Fitting a nanobody to an acidic, partly hydrophobic surface

How do you grip a surface where carboxylates sit right beside hydrophobic side chains? Covering the hydrophobic parts pays, but burying a charge without a partner costs. That is the problem on this largely helical site of a HicB family antitoxin from Microbacterium sp.

The target: MLVRVPIDHHNLYERKAEELGIPLGSWVTMQLAELYDLPIPEYIHEELAAAEQRRRADESRQELPMPRTA

The starting nanobody: QVQLQESGGGLVQAGGSLRLSCAVSGSVSNIGVMGWYRQAPGKQREFVASISRSGNINYRDSVKGRFTISRDNAKNTVYLQMNSLKPEDTAVYYCNALERSSDSRLLDDAYWGQGTQVTVSS

In silico complex, binder last:
């Protein structure tokens, strides 16, 4: 599915998705699932888990200001 | 300021059962989705089960029929009944909550617990 949105709406959605650490399309899907009382797809749950794992790994390594290595 | 506290983990023999609980405390407005995840040593954290406020449930395929998720909306508590446990279920189990803040109609915030260890011996 392809949608067109105003740039300021798109920028807001991107920021919200980034705060959760998931792709924009997944963030939109999650909101629509909640709105229409549908189950959140498993792959989005996996994306949320991966984002939290990355966040905890970053916190464990950050005793000094250092960039995260890929 | 939302905090999640898991309980109910422990050591159990294969084929046994455990019941996990996770209570949400602090300034909460609306917890839309709650769930359970797990992470075994050397593996990525993986989804186990989720339940929406309206009762929509999703399970990881490997736990379907063995695990049951439920929630008590009045207590902001989610449960995971784990039956027919296998050594492969050994992991730290984490509670998750997706909150709709009082200023938004959207799922804006994710909260995670510190984890509870589940160990299944053969």
């Amino acid at each position: 599915m392809l949608v067109r949105v105003p740039i300021d709406h798109h920028n807001l959605y991107e920021r919200k998705a980034e705060e959760l650490g998931i792709p924009l399309g997944s963030w939109v899907t999650m909101q629509l699932a909640e709105l229409y009382d549908l189950p959140i797809p498993e792959y989005i749950h996996e994306e949320l888990a991966a984002a939290e794992q990355r966040r905890r790994a970053d916190e464990s390594r950050q005793e000094l200001p250092m960039p995260r290595t890929a | 300021q939302v905090q999640l506290q898991e309980s109910g983990g422990g050591l159990v023999q294969a084929g046994g059962s455990l019941r996990l609980s996770c209570a949400v405390s602090g300034s909460v407005s609306n917890i839309g989705v709650m769930g359970w995840y797990r992470q075994a040593p050397g593996k990525q954290r993986e989804f186990v089960a989720s339940i929406s406020r309206s009762g929509n449930i999703n399970y990881r395929d490997s736990v379907k029929g063995r695990f049951t998720i439920s929630r008590d909306n009045a207590k902001n508590t989610v449960y995971l009944q784990m039956n027919s446990l296998k050594p492969e279920d050994t992991a730290v189990y984490y509670c998750n909550a997706l909150e709709r803040s009082s200023d938004s109609r959207l799922l804006d915030d994710a909260y995670w617990g510190q984890g509870t260890q589940v160990t299944v011996s053969s």

Every structure and outcome here comes from computation, with no affinity measured. Nanobody numbering simply follows the sequence. Each mutant is built on the best design so far, which we call the template.

1. We begin with N30L/S52E. Binder Asn30 has no steady contact, and Ser52 in CDR2 only grazes target Asp37. For this mutant, the interface is predicted to bind far better, and it becomes the template. Glu52 packs on target Ile40 and hydrogen-bonds to its backbone, while Leu30 stays out of contact. The longer reach at 52 may help, but the mutations arrive together.

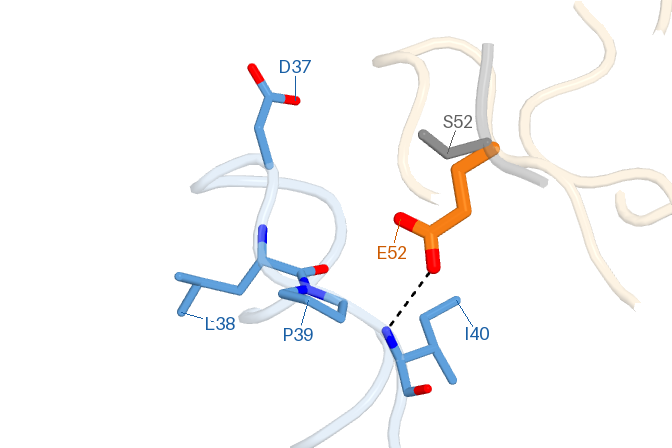
S52E near target Asp37, Pro39 and Ile40, with the old side chain gray, the new one orange and the target's residues blue. Only one of the repeated predictions is pictured each time, with dashes for its possible hydrogen bonds; the text follows the consensus of the predictions, so the two can differ.

2. Now L107I/D108A, in CDR3. Leu107 packs on target Met30 and Glu34, its backbone bonding to Gln31, and Asp108 forms a salt bridge with target Lys16. With these applied, binding is presumably reduced. Ile107 keeps leucine's contacts, but Ala108 merely brushes target Leu20, so the missing salt bridge is the likelier cost.

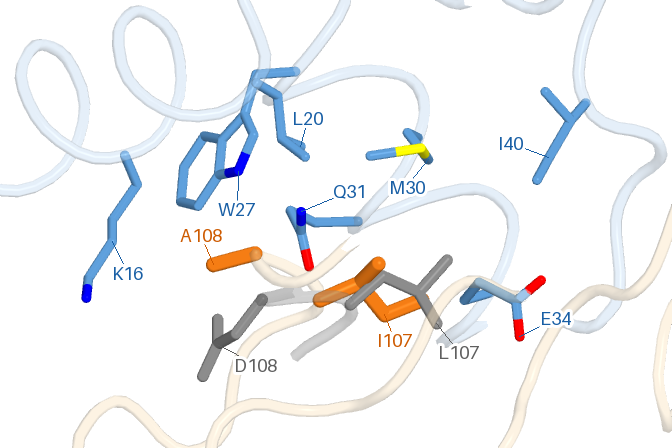
L107I/D108A among target Lys16, Leu20, Met30, Gln31 and Glu34.

3. Take E52R/Y59H/L106N/D108Y. Glu52 holds target Ile40, Tyr59 skims Glu42, Leu106 packs on Trp27 and Gln31, and Asp108 pairs with Lys16. If these are engineered in, the target is expected to find a far looser partner. Arg52 and Tyr108 both engage target Glu34, but Asn106 leaves Trp27, and the Lys16 bridge is gone. The new contacts apparently cannot repay those lost.

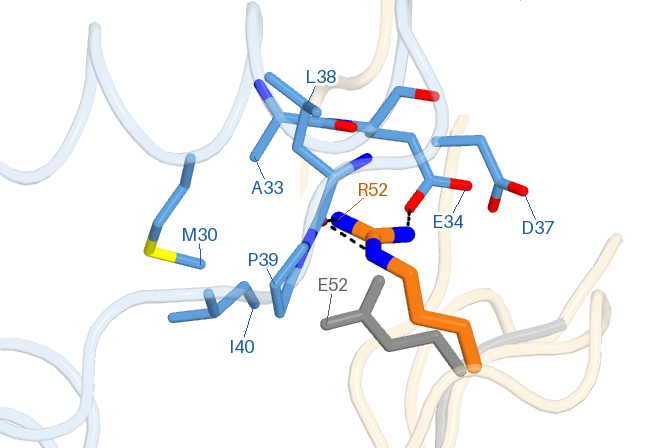
E52R near target Ala33, Glu34, Leu38 and Ile40.

4. In E52W/R53K/L106Q/L107N, we replace the same Glu52, an Arg53 paired with target Glu34, and both leucines on the Trp27 to Glu34 stretch. The binder likely ranks far below the template. No reliable complex emerges. Polar amides plausibly cover that hydrophobic patch poorly, though any of the four could contribute.

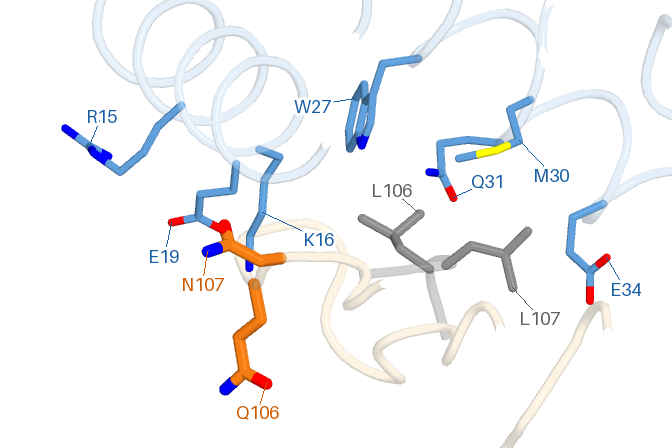
L106Q/L107N overlaid on the template's pose, near target Trp27, Met30, Gln31 and Glu34.

5. Next is R53L/S54T/L107F/D109I. Arg53 bridges to target Glu34, Ser54 rests on Asp37, Leu107 covers Met30, and Asp109 is at the edge of Leu20. For this mutant, the modelled interface binds far worse. Its placement is uncertain, so we can only suspect the lost charge pair or the bulky ring at 107.

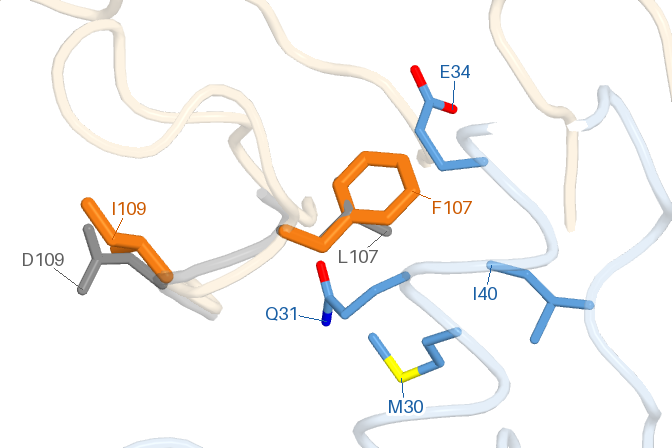
L107F/D109I with target Met30, Gln31, Glu34 and Ile40.

6. L107I/D109N again changes the leucine on target Met30 and Glu34, along with the aspartate grazing Leu20. Binding is presumably maintained, and the template stays. Both new residues reproduce the old contacts. Isoleucine therefore seems acceptable at 107, which strengthens the case against D108A in the second mutant.

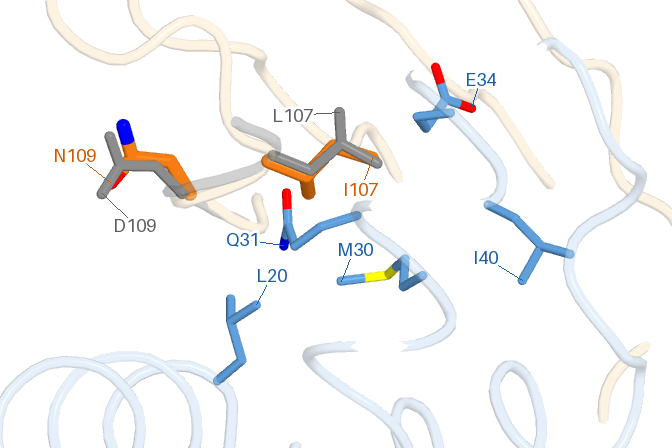
L107I/D109N beside target Leu20, Met30, Gln31 and Glu34.

7. Consider L106I/L107Y, at the leucines covering target Trp27, Gln31, Met30 and Glu34. The target is predicted to find this a much looser partner. Yet Ile106 packs on target Trp27 and Lys16, and Tyr107 adds a hydrogen bond to Glu34. The contacts do not readily explain so large a drop.

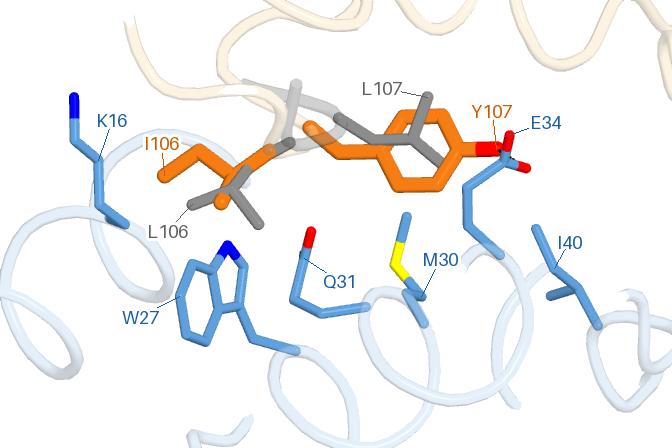
L106I/L107Y against target Lys16, Trp27, Met30 and Glu34.

8. S50Q/S54R alters two CDR2 serines: Ser50 packs on and hydrogen-bonds to target His45, and Ser54 lies against Asp37. The binder likely falls far below the template. No pose can be trusted. Arginine should suit an aspartate neighbor, so suspicion falls on glutamine crowding His45.

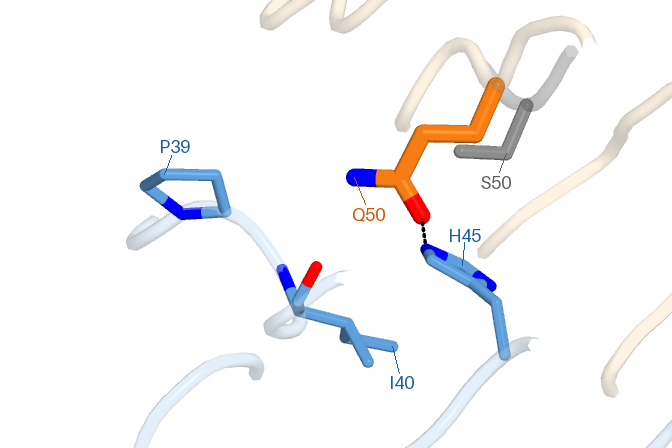
S50Q near target Pro39, Ile40 and His45.

9. L106H/L107T returns to the leucines over target Trp27 and Met30. For this mutant, the interface is computed to bind far worse. The model finds no convincing arrangement, consistent with this patch needing more hydrocarbon than histidine and threonine offer.

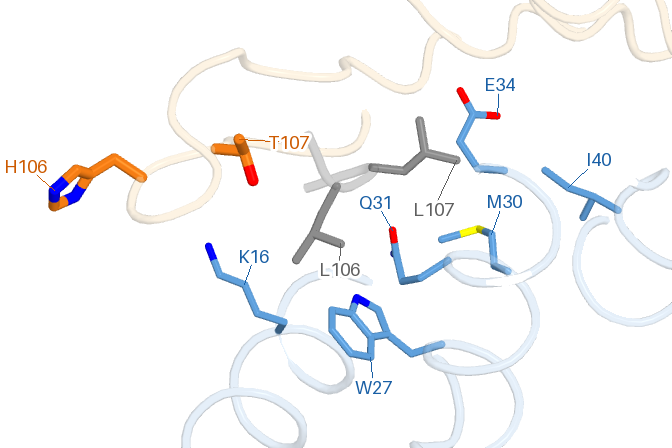
L106H/L107T overlaid on the template's pose, near target Trp27, Met30, Gln31 and Glu34.

10. Now E52I/S54Y/N58V/L107E. Glu52 and Asn58 both bond to the backbone of target Ile40, Ser54 touches Asp37, and Leu107 packs on Met30 and Glu34. Binding is presumably much reduced. There is no dependable pose, but isoleucine and valine side chains cannot hydrogen-bond, and Glu107 would bring acid against acid.

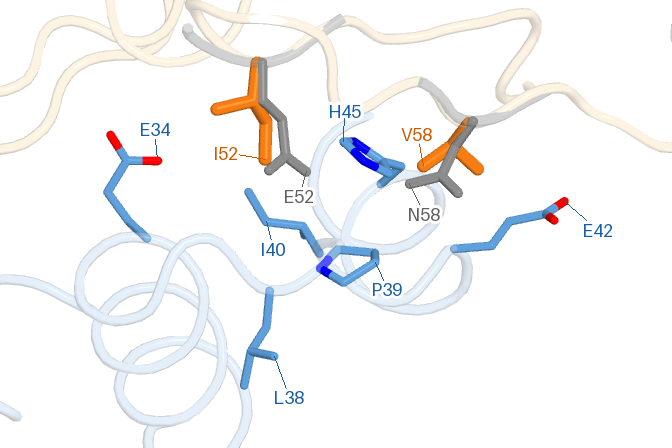
E52I/N58V overlaid on the template's pose, near target Pro39, Ile40 and Glu42.

11. In Y59T/L98K, Tyr59 hardly meets target Glu42, while Leu98 in CDR3 packs on target Leu48. The target should find this a far looser partner, by prediction. The complex is left undefined. Putting a charge into a leucine-to-leucine contact seems the more probable cause.

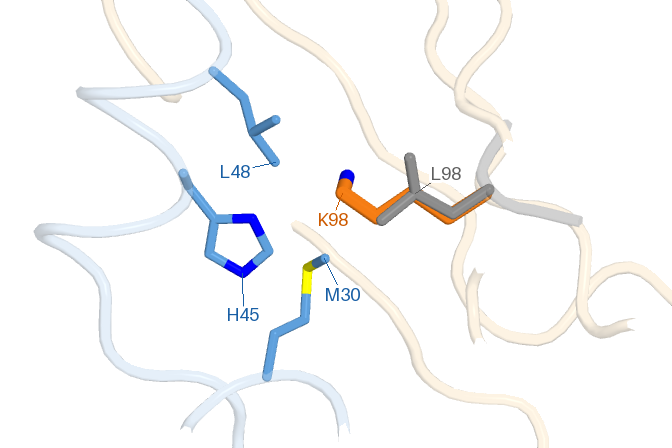
L98K near target Met30, His45 and Leu48.

12. Y59M/A110V changes two residues that just skim target Glu42 and Leu20, respectively. The binder likely ranks alongside the template, which we keep. Met59 remains marginal, and Val110 now packs on Leu20, a sensible hydrophobic match that brings no evident gain here.

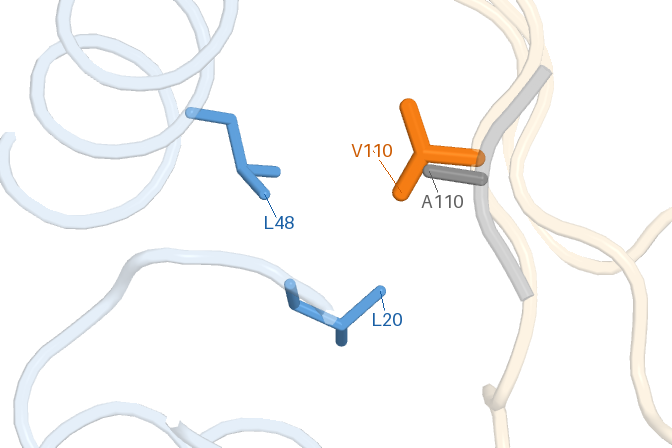
A110V with target Leu20 and Leu48.

13. Take S54R/N56V/D103V/L107I. Ser54 rests on target Asp37, Asn56 bonds to that residue's backbone and packs on Pro39, Asp103 has no steady partner, and Leu107 covers Met30 and Glu34. This interface is predicted to bind better, and the mutant becomes the template. Arg54 forms a salt bridge with Asp37, and Val56 packs on Asp37 and Pro39. Val103 makes no lasting contact, and Ile107 mirrors leucine. The CDR2 pair plausibly supplies the gain, and tolerance of Arg54 here points back to S50Q in the eighth mutant.

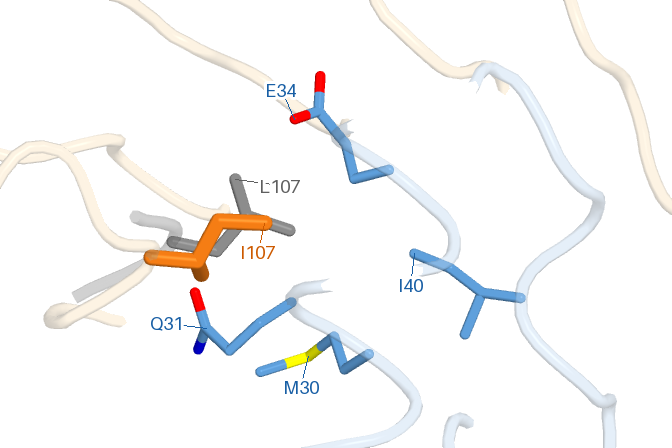
L107I against target Met30, Gln31, Glu34 and Ile40.

14. E52S/I107L restores two starting residues, replacing the glutamate on target Ile40 and the isoleucine on Met30 and Glu34. Binding is presumably maintained, and the template stands. Ser52 loses Ile40, while Leu107 keeps the same contacts. Binder Val56 and Asn58 gain packing on target Leu38 and Pro39, perhaps compensating. So Glu52 looks dispensable in this setting.

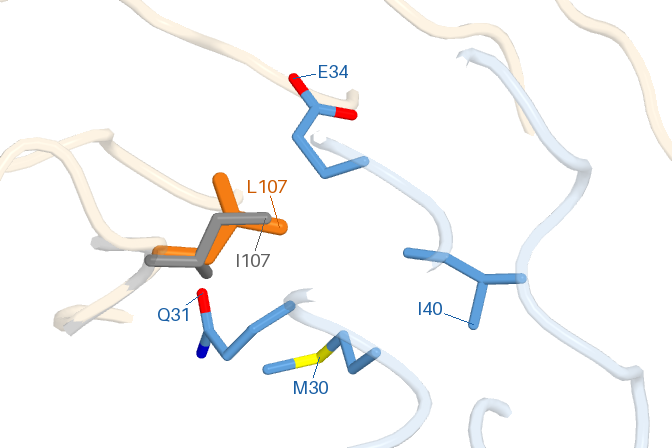
I107L beside target Met30, Gln31, Glu34 and Ile40.

15. For I107R/D108F, Ile107 starts on target Met30 and Glu34, and Asp108 only brushes Lys16 and Leu20 in this template. The target is expected to find a far looser partner. Phe108 takes over the Met30 patch, and Arg107 ends up near the like-charged Lys16. Binder Leu98 also loses target Leu48. A shifted loop and charge repulsion probably both hurt.

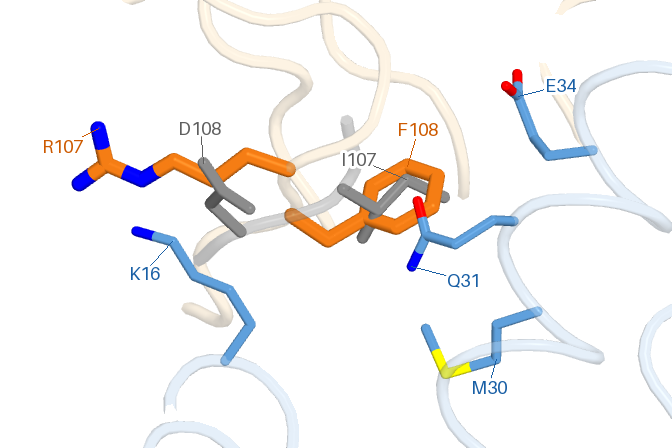
I107R/D108F among target Lys16, Met30, Gln31 and Glu34.

16. S50Q/L98W replaces the serine bonded to target His45 and the leucine on target Leu48. The binder likely ranks far below the template. No credible pose results. Both side chains grow, so crowding is a reasonable guess, though neither is tested alone.

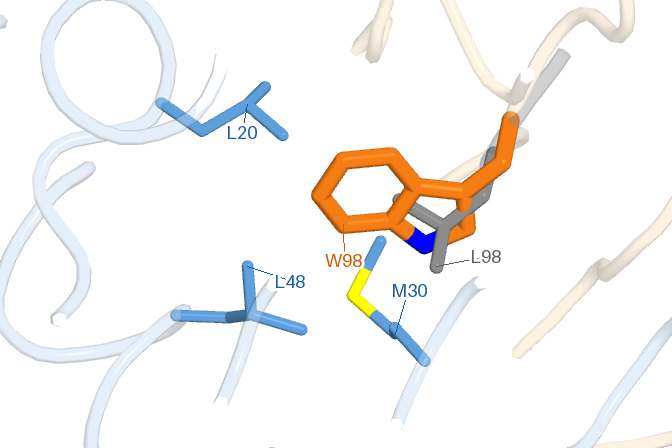
L98W near target Leu20, Met30 and Leu48.

17. In G32A/A110V, Gly32 in CDR1 lies just within reach of target Glu34, and Ala110 grazes Leu20. The modelled interface binds better, and both mutations are kept. Ala32 packs on Glu34, while Val110 only skims Leu20 and Leu48. Since A110V brought no gain alongside Y59M, the added methyl at 32 is the likelier contributor.

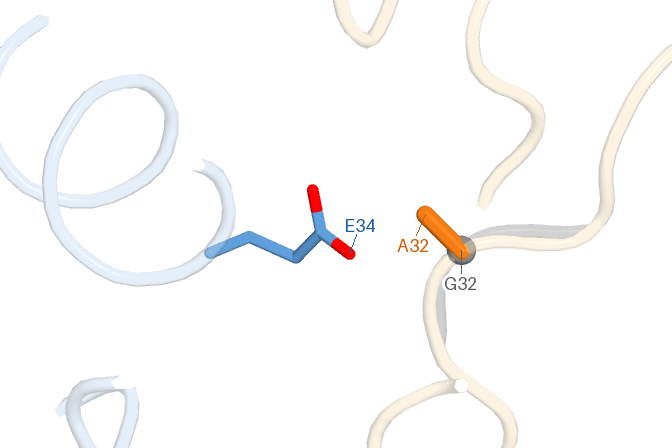
G32A next to target Glu34.

That mutant is our best overall. It carries N30L/G32A/S52E/S54R/N56V/D103V/L107I/A110V, and its confidently modelled interface is predicted to bind far better than the start.

The final nanobody: QVQLQESGGGLVQAGGSLRLSCAVSGSVSLIAVMGWYRQAPGKQREFVASIERRGVINYRDSVKGRFTISRDNAKNTVYLQMNSLKPEDTAVYYCNALERSSVSRLIDDVYWGQGTQVTVSS

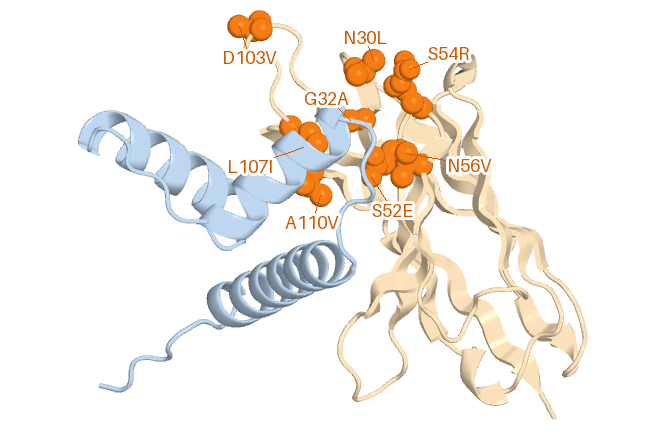
The whole final complex, with the target pale blue, the binder pale orange and side chains that differ from the start as orange spheres.

So what does this target want? The predictions favor aliphatic side chains in CDR3: Leu106 on target Trp27, leucine or isoleucine at 107 on Met30, and Leu98 on Leu48. They favor complementary charges, with binder Arg54, Arg60, Arg100 and Asp108 meeting target Asp37, Glu46, Glu34 and Lys16, respectively. Binder Tyr37, Arg45, Phe47 and Trp112, never varied here, line the target helix from Glu42 to Gln53.

Elsewhere they favor a small serine at 50 for target His45, alanine at 32 against Glu34, valine at 56 on Pro39, and Asn58 bonding to the Ile40 backbone. Position 52 can take glutamate or serine in the later template. What they suggest avoiding is polar or aromatic residues at 107, polar ones at 106, charge or bulk at 98, glutamine at 50, and loss of Asp108. Those warnings remain inferences, because every mutation came with at least one other.